Designing a nanobody against a Deinococcus SCP2 sterol-binding domain protein

Target, an SCP2 sterol-binding domain-containing protein from Deinococcus: MSPYRDAAHLQAILERVFRRGYAGDEAGLILRQRLAVAFVISDPDLHARVDGRDGQTVQVTFGPEAASLPADLTFRMAGDAAHPFWLGELNPMTAMTQGRLRIGGSLIRAIALSPTLPHLQRAYREEYAASPGRETVR

Starting nanobody, numbered sequentially along the chain: QVQLVEYGGGSVQAGGYLRLSCVASGSTSSILAYGWYRQAPGKERELVASILSLGITEYADSVKGRFTISRDNAKNTVYLQMNSLKPEDTAVYYCAAVTGWGTAKEYWGQGTQVTVSS

Here is the predicted structure of the unmutated complex.
């Protein structure tokens, strides 16, 4: 059973997560490193891109616009891996050995950027709880 | 909790080769990735090569085809084989290790000088 109703459900959650997670000083690391990070999810299909390349503000895009732009790091996973990943329940190294997570770009930079994740994951837990999936809906 | 020591630096003529090694000690089982960085005088430190515990490697464009990173887990040692050396490769080379997904602690060696003369 998919944790997400559809791509629009997933996008709405992630849009709120990124808005909260990259507000103010929380954006510091991605801005200082001038990085663009993509999340490419399947089942449902969604491309998300977080752009700190100008060093001043984080821009978030979704869908075909996001897919048309380059990224320094890309995290690829299916929706059933994306949910535990954003909950903070998926070990990224184990997930990579199992083929559930693929990271494109510099892996050492991805690991070095990972301190931004706990704040995003906290936001995700709250936002998903406020808009859960359809598996309990008739 | 991780200590890194580089070995193998020195002076060589252009076209020559060197092999650097980095010996890790301490809490080495927590290391997710190693990297070799270099810093030439007046320049910023740059990533040269990296290797994950999974064996996945990455190289800077300027060294692809000439440098090879490898690791020996039994010896907690990471190597950088540097072939076809150029004067532009002259720098202090640093070993780095990254531990802990989410905390991302970085550890650095003291550096070893590599000098390539024309």
């Amino acid at each position: 059973m998919s944790p997400y109703r559809d791509a629009a459900h997933l996008q709405a959650i992630l849009e709120r997560v990124f808005r909260r997670g990259y507000a103010g000083d929380e954006a510091g690391l991605i801005l200082r490193q001038r990085l663009a990070v993509a999340f490419v999810i399947s089942d449902p299909d969604l491309h998300a891109r977080v752009d700190g390349r100008d060093g001043q503000t984080v821009q978030v895009t979704f869908g075909p616009e996001a897919a048309s732009l380059p990224a320094d790091l890309t995290f690829r996973m299916a929706g059933d891996a994306a949910h535990p990943f954003w909950l903070g329940e998926l070990n990224p190294m184990t997930a990579m050995t199992q083929g559930r997570l693929r990271i494109g770009g510099s892996l050492i930079r991805a690991i070095a950027l990972s301190p931004t994740l706990p704040h995003l994951q906290r936001a995700y837990r709250e936002e998903y709880a406020a808009s859960p999936g359809r598996e309990t809906v008739r | 909790q991780v200590q890194l020591v580089e070995y193998g630096g020195g002076s060589v003529q252009a076209g020559g080769y060197l092999r650097l090694s980095c010996v890790a000690s301490g809490s080495t089982s927590s290391i997710l990735a190693y990297g070799w960085y270099r810093q030439a005088p007046g320049k910023e430190r740059e990533l040269v090569a990296s290797i994950l515990s999974l064996g996945i490697t990455e190289y800077a464009d300027s060294v692809k085809g000439r440098f090879t990173i490898s690791r020996d887990n039994a010896k907690n040692t990471v190597y950088l084989q540097m072939n076809s050396l150029k004067p532009e490769d002259t720098a202090v080379y640093y070993c780095a290790a990254v531990t802990g997904w989410g905390t991302a602690k970085e550890y650095w060696g003291q550096g070893t000088q590599v000098t390539v003369s024309s």

All structures and outcomes here are a model's predictions, and none has been measured.

Mutant 1. What happens if the binder changes S to F at position 50, L to A at 52 and W to E at 101? Prediction: computed binding goes down. In the starting design, CDR2 residues S50 and L52 rest on target I108 and L107, while W101 in CDR3 lies among mostly nonpolar target residues, including F75, I103 and I111. The mutant cannot be placed reliably. Putting a charge in that greasy site is one plausible cause.

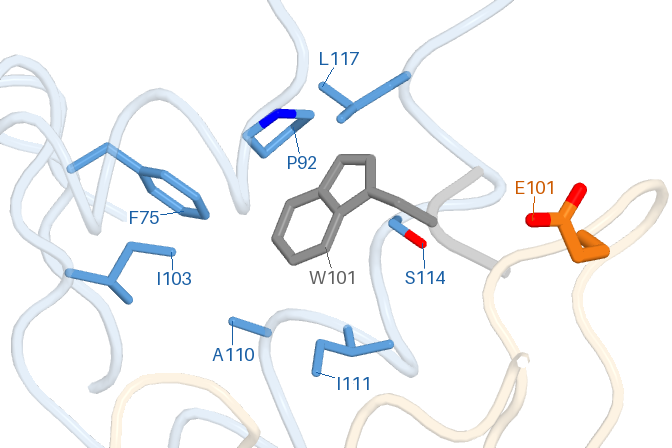
W to E at 101 on the starting pose near target F75, I103 and I111, with the old side chain gray, the new one orange and target residues blue. In every panel, a dashed line is a polar contact in that particular model; the text counts only contacts that most of the models share.

Mutant 2. How about E to Q at position 58 in CDR2, with T to D at 103 in CDR3? Prediction: the modelled interface is about as good as before. Binder E58 touches target S106, whereas Q58 hydrogen-bonds to the backbone of target I103, G105 and L107. Meanwhile, binder A33 and L47 let go of target I108, so gains and losses may cancel. The starting design remains the baseline.

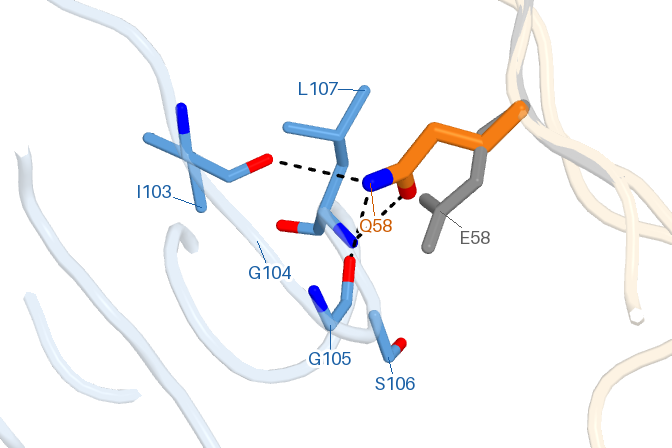
E to Q at 58 beside target I103 through L107, with the old binder overlaid on the new pose.

Mutant 3. What follows from I to T at position 51, L to N at 54 and V to I at 98? Prediction: predicted affinity is higher. In CDR2, position 51 makes no lasting contact either way, and 54 stays against target M93. In CDR3, the longer I98 keeps valine's contacts with target I108 and I111 and adds A112, while binder L52 now reaches I111. Fuller nonpolar packing on this helix may explain the gain, though no substitution is tested alone. This becomes the baseline.

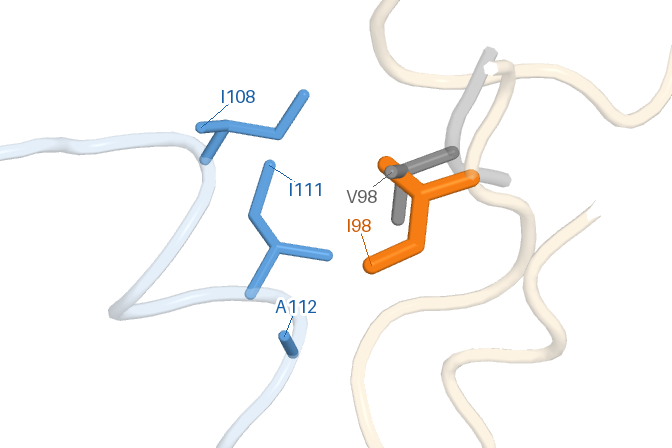
V to I at 98 with target I108, I111 and A112.

Mutant 4. What do G to D at position 35 in CDR1 and G to Y at 100 in CDR3 do? Prediction: computed binding goes up. Glycine 35 only grazes target I108, but D35 packs against it and hydrogen-bonds to target S106. Y100, like the glycine it replaces, merely brushes target S114. The binder shifts, giving up some packing by S50, L52 and N54, while its framework Y37 bonds to S106 and L47 settles on target G105 and S106. Polar partners for the serine hydroxyl probably help anchor this loop. Both substitutions join the baseline.

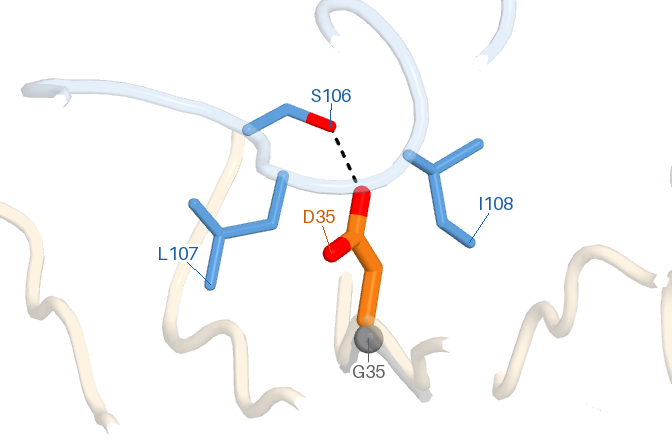
G to D at 35 beside target S106, L107 and I108, with the old binder overlaid on the new pose.

Mutant 5. Now take L to F at position 32, S to L at 50 and E to Y at 58: what results? Prediction: the modelled interface deteriorates sharply. In the shifted baseline, CDR1's L32 touches target I111, S50 hydrogen-bonds to the backbone of target L107, and E58 forms a salt bridge with target R102. Leucine has no hydroxyl and tyrosine no charge, which may be why no convincing pose emerges. The baseline stands.

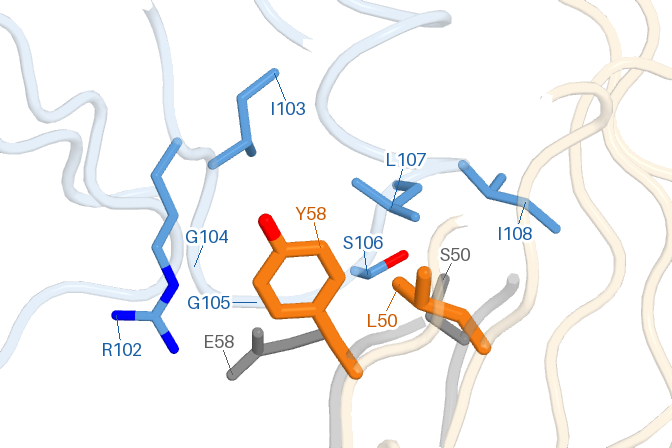
E to Y at 58 and S to L at 50 on the baseline pose, near target R102 through I108.

Mutant 6. And L to Y at position 32 with E to D at 58? Prediction: the mutant scores far below the baseline and is dropped. Its placement is uncertain. Aspartate keeps the charge but may be too short to reach target R102, or the tyrosine ring may fit poorly beside target I111.

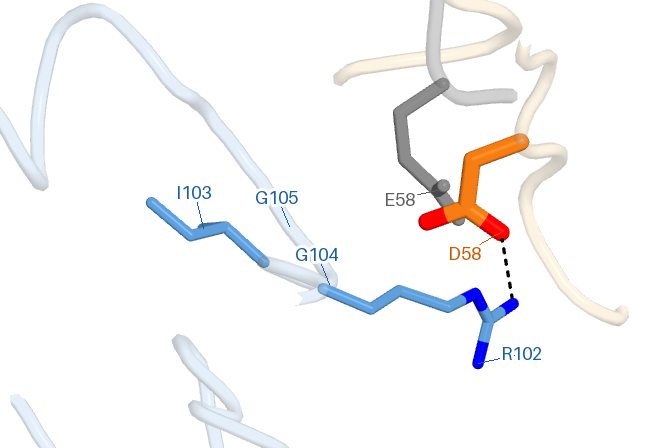
E to D at 58 with target R102 through G105.

Mutant 7. What comes of L to I at position 32 and Y to V at 100? Prediction: computed binding goes down steeply, so neither is kept. The model finds no dependable arrangement. Binder L32 lies on target I111 and Y100 hardly meets S114, and these modest contacts do not explain so large a loss.

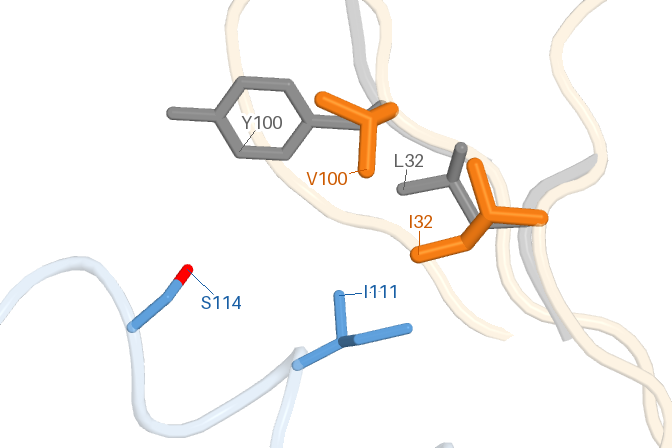
L to I at 32 and Y to V at 100 on the baseline pose, near target I111 and S114.

Mutant 8. How does the binder fare with L to K at position 32, S to T at 53 and T to N at 103? Prediction: the modelled interface improves. K32 largely withdraws from target I111, and binder Y100 now packs there. Positions 53 and 103 have no steady contact before or after, and binder N54 loses a hydrogen bond to target T97. The contacts offer no clear reason for the gain. All three carry into the new baseline.

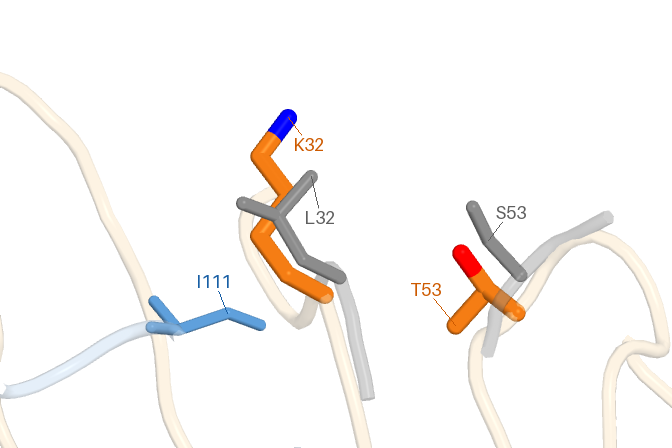
L to K at 32 and S to T at 53, with target I111.

Mutant 9. What about D to G at position 35, N to D at 54 and T to R at 57? Prediction: predicted affinity is much lower, and the baseline stays. No pose is trustworthy. Binder N54 only skims target M93 and T97, and T57 has no steady partner, so losing D35's bond to target S106 is the likeliest cause.

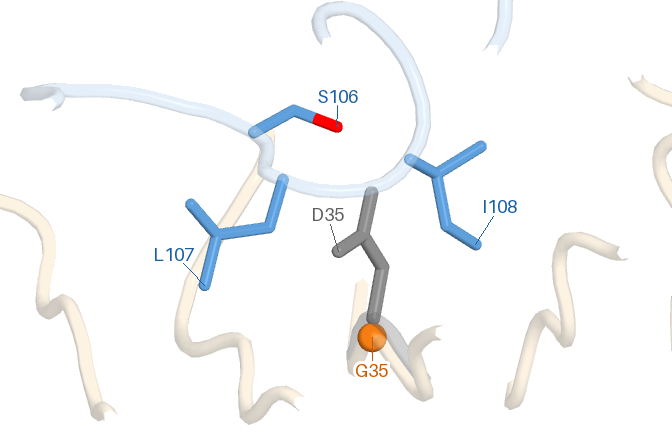
D to G at 35 on the baseline pose, near target S106, L107 and I108.

Mutant 10. What is the effect of S to N at position 50 and I to T at 98? Prediction: the modelled interface deteriorates badly, and both are discarded. The mutant has no well-defined pose. Asparagine may not reproduce serine's bond to the target L107 backbone, and threonine brings a hydroxyl to the nonpolar patch of target I108, I111 and A112.

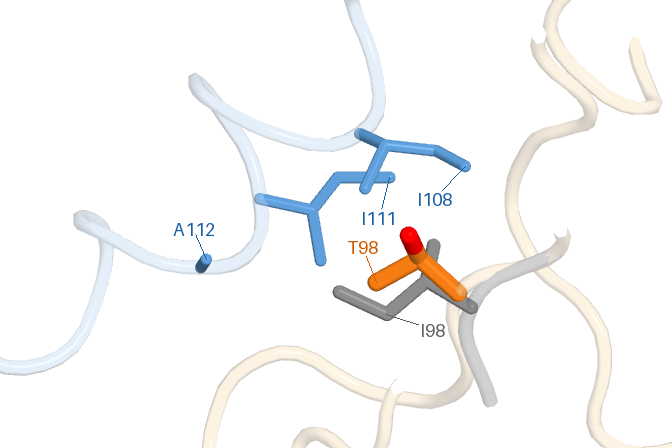
I to T at 98 on the baseline pose, near target I108, I111 and A112.

Mutant 11. Suppose D to V at position 35, S to R at 50 and L to I at 52: what then? Prediction: computed binding goes down by a wide margin, leaving the baseline unchanged. The model cannot settle on a placement. Valine cannot bond to target S106, arginine may crowd target L107, and isoleucine may disturb L52's fit against target M93, M96 and L107.

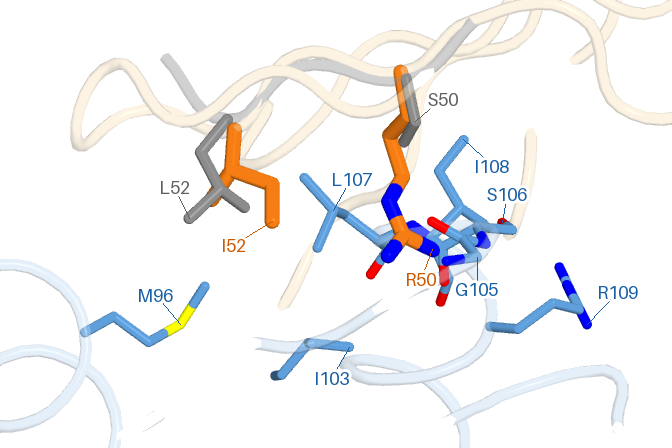
S to R at 50 and L to I at 52 on the baseline pose, near target M96, S106 and L107.

Mutant 12. Where do D to V at position 35, T to I at 51 and I to L at 98 lead? Prediction: this mutant scores far below the baseline and is set aside. Its docking is unresolved. Binder T51 scarcely meets target L107, so the missing bond to target S106, or leucine's different shape against I108 and I111, seems more likely responsible.

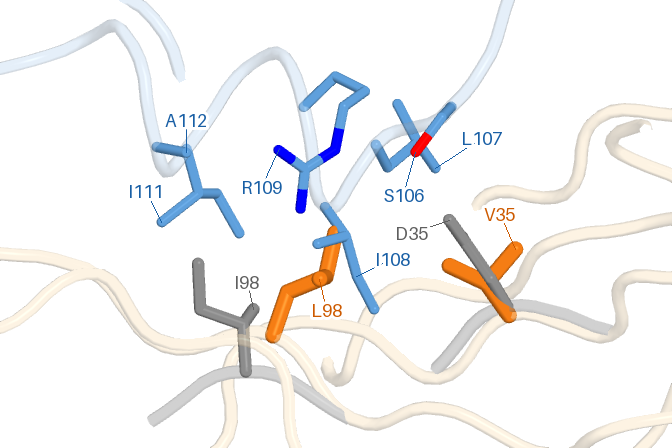
I to L at 98 and D to V at 35 on the baseline pose, near target S106, I108 and I111.

Mutant 13. What happens with D to Y at position 35 and, in CDR3, A to D at 97 and A to E at 104? Prediction: predicted affinity is far lower, and nothing is retained. No credible pose appears. A bulky ring replaces the compact partner of target S106, and charges replace alanines at the edges of nonpolar target I108 and A112. Any of these could be responsible.

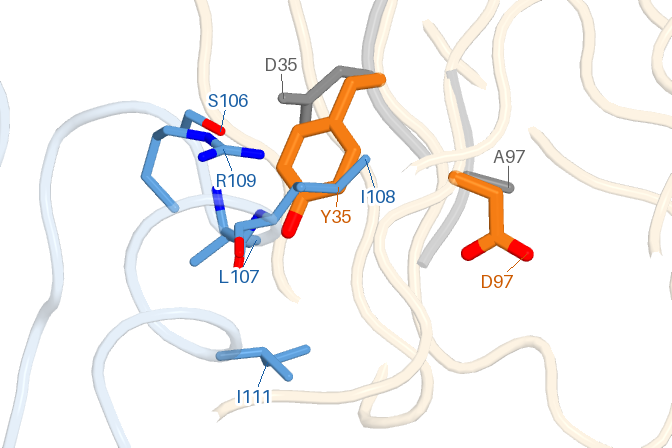
D to Y at 35 and A to D at 97 on the baseline pose, near target S106, I108 and R109.

Mutant 14. How about S to Q at position 50, N to Y at 54 and A to Y at 96? Prediction: the modelled interface deteriorates greatly, so the baseline holds. The binder's position is left in doubt. Each side chain grows, removing S50's hydroxyl from target L107 and adding rings near target M93 and I108, so crowding is a reasonable guess.

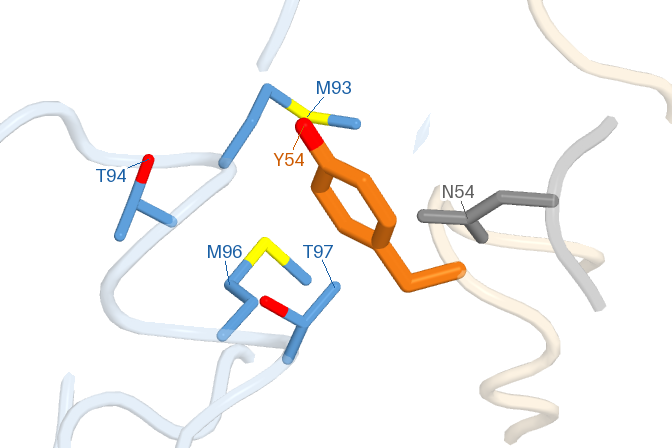
N to Y at 54 on the baseline pose, near target M93, T94, M96 and T97.

Mutant 15. What do D to G at position 35, I to F at 98 and W to F at 101 produce? Prediction: computed binding goes down heavily, and the mutant is rejected. It has no reliable pose. Binder W101 no longer makes steady contact in the baseline, which points instead to the lost bond to target S106 or to an oversized ring against target I108 and I111.

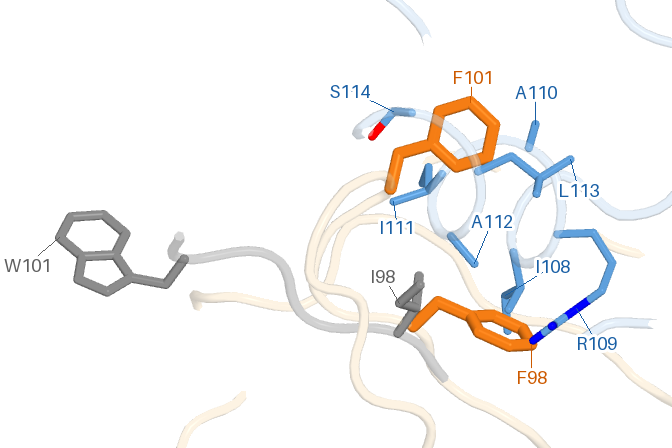
I to F at 98 and W to F at 101 on the baseline pose, near target I108 through S114.

Mutant 16. What follows from T to I at position 51 and Y to G at 100? Prediction: predicted affinity is essentially unchanged, and the baseline is kept. Either residue at 51 only grazes target L107, and G100 gives up most of tyrosine's contact with target I111. That ring appears dispensable, which suggests D35 drove the gain in mutant 4.

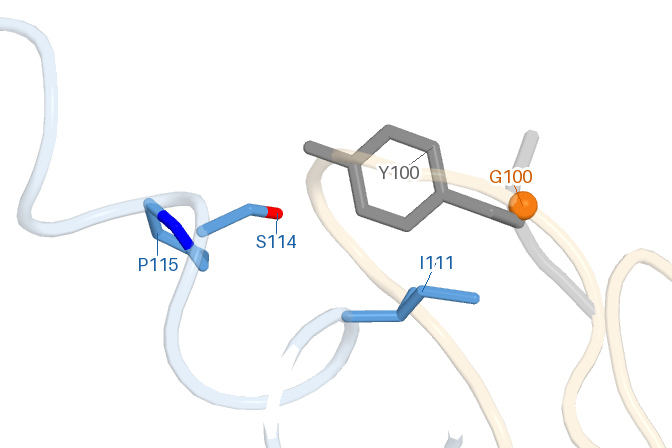
Y to G at 100 with target I111, S114 and P115.

The best design is mutant 8, which also carries the substitutions of mutants 3 and 4. Its predicted binding is far above the start's, with moderate confidence in the modelled interface.

Final sequence: QVQLVEYGGGSVQAGGYLRLSCVASGSTSSIKAYDWYRQAPGKERELVASTLTNGITEYADSVKGRFTISRDNAKNTVYLQMNSLKPEDTAVYYCAAITYWGNAKEYWGQGTQVTVSS

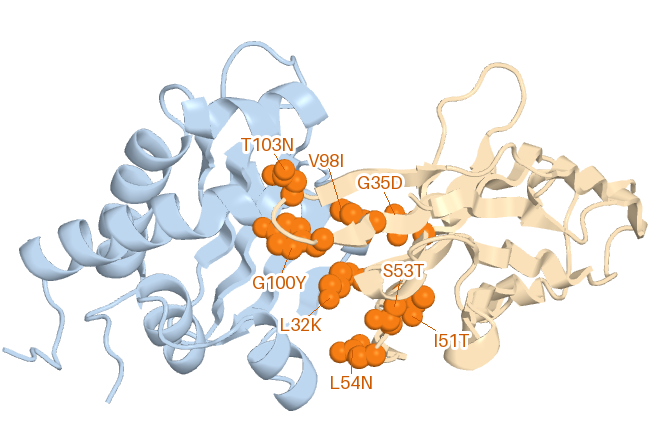
The final complex, with the target pale blue, the binder pale orange and side chains that differ from the start as orange spheres.

The predictions favor a binder that grips target G105 through A112 with polar bonds and closely fitted nonpolar side chains. Binder D35 and Y37 bond to target S106, and a small S50 bonds to the L107 backbone. Aliphatic binder residues cover the greasy surfaces: I98 on target I108, I111 and A112, and L52 on M93, M96 and L107. Binder E58 and E106 pair with target R102 and R109, although Q58 is tolerated in the starting design. Binder positions 51 and 100 allow some latitude.

In this pose, the predictions argue against replacing D35, enlarging S50, shortening or adding a ring at E58, or swapping I98 for a polar, aromatic or differently branched residue. Each of those changes comes with others, so the individual warnings remain inferences.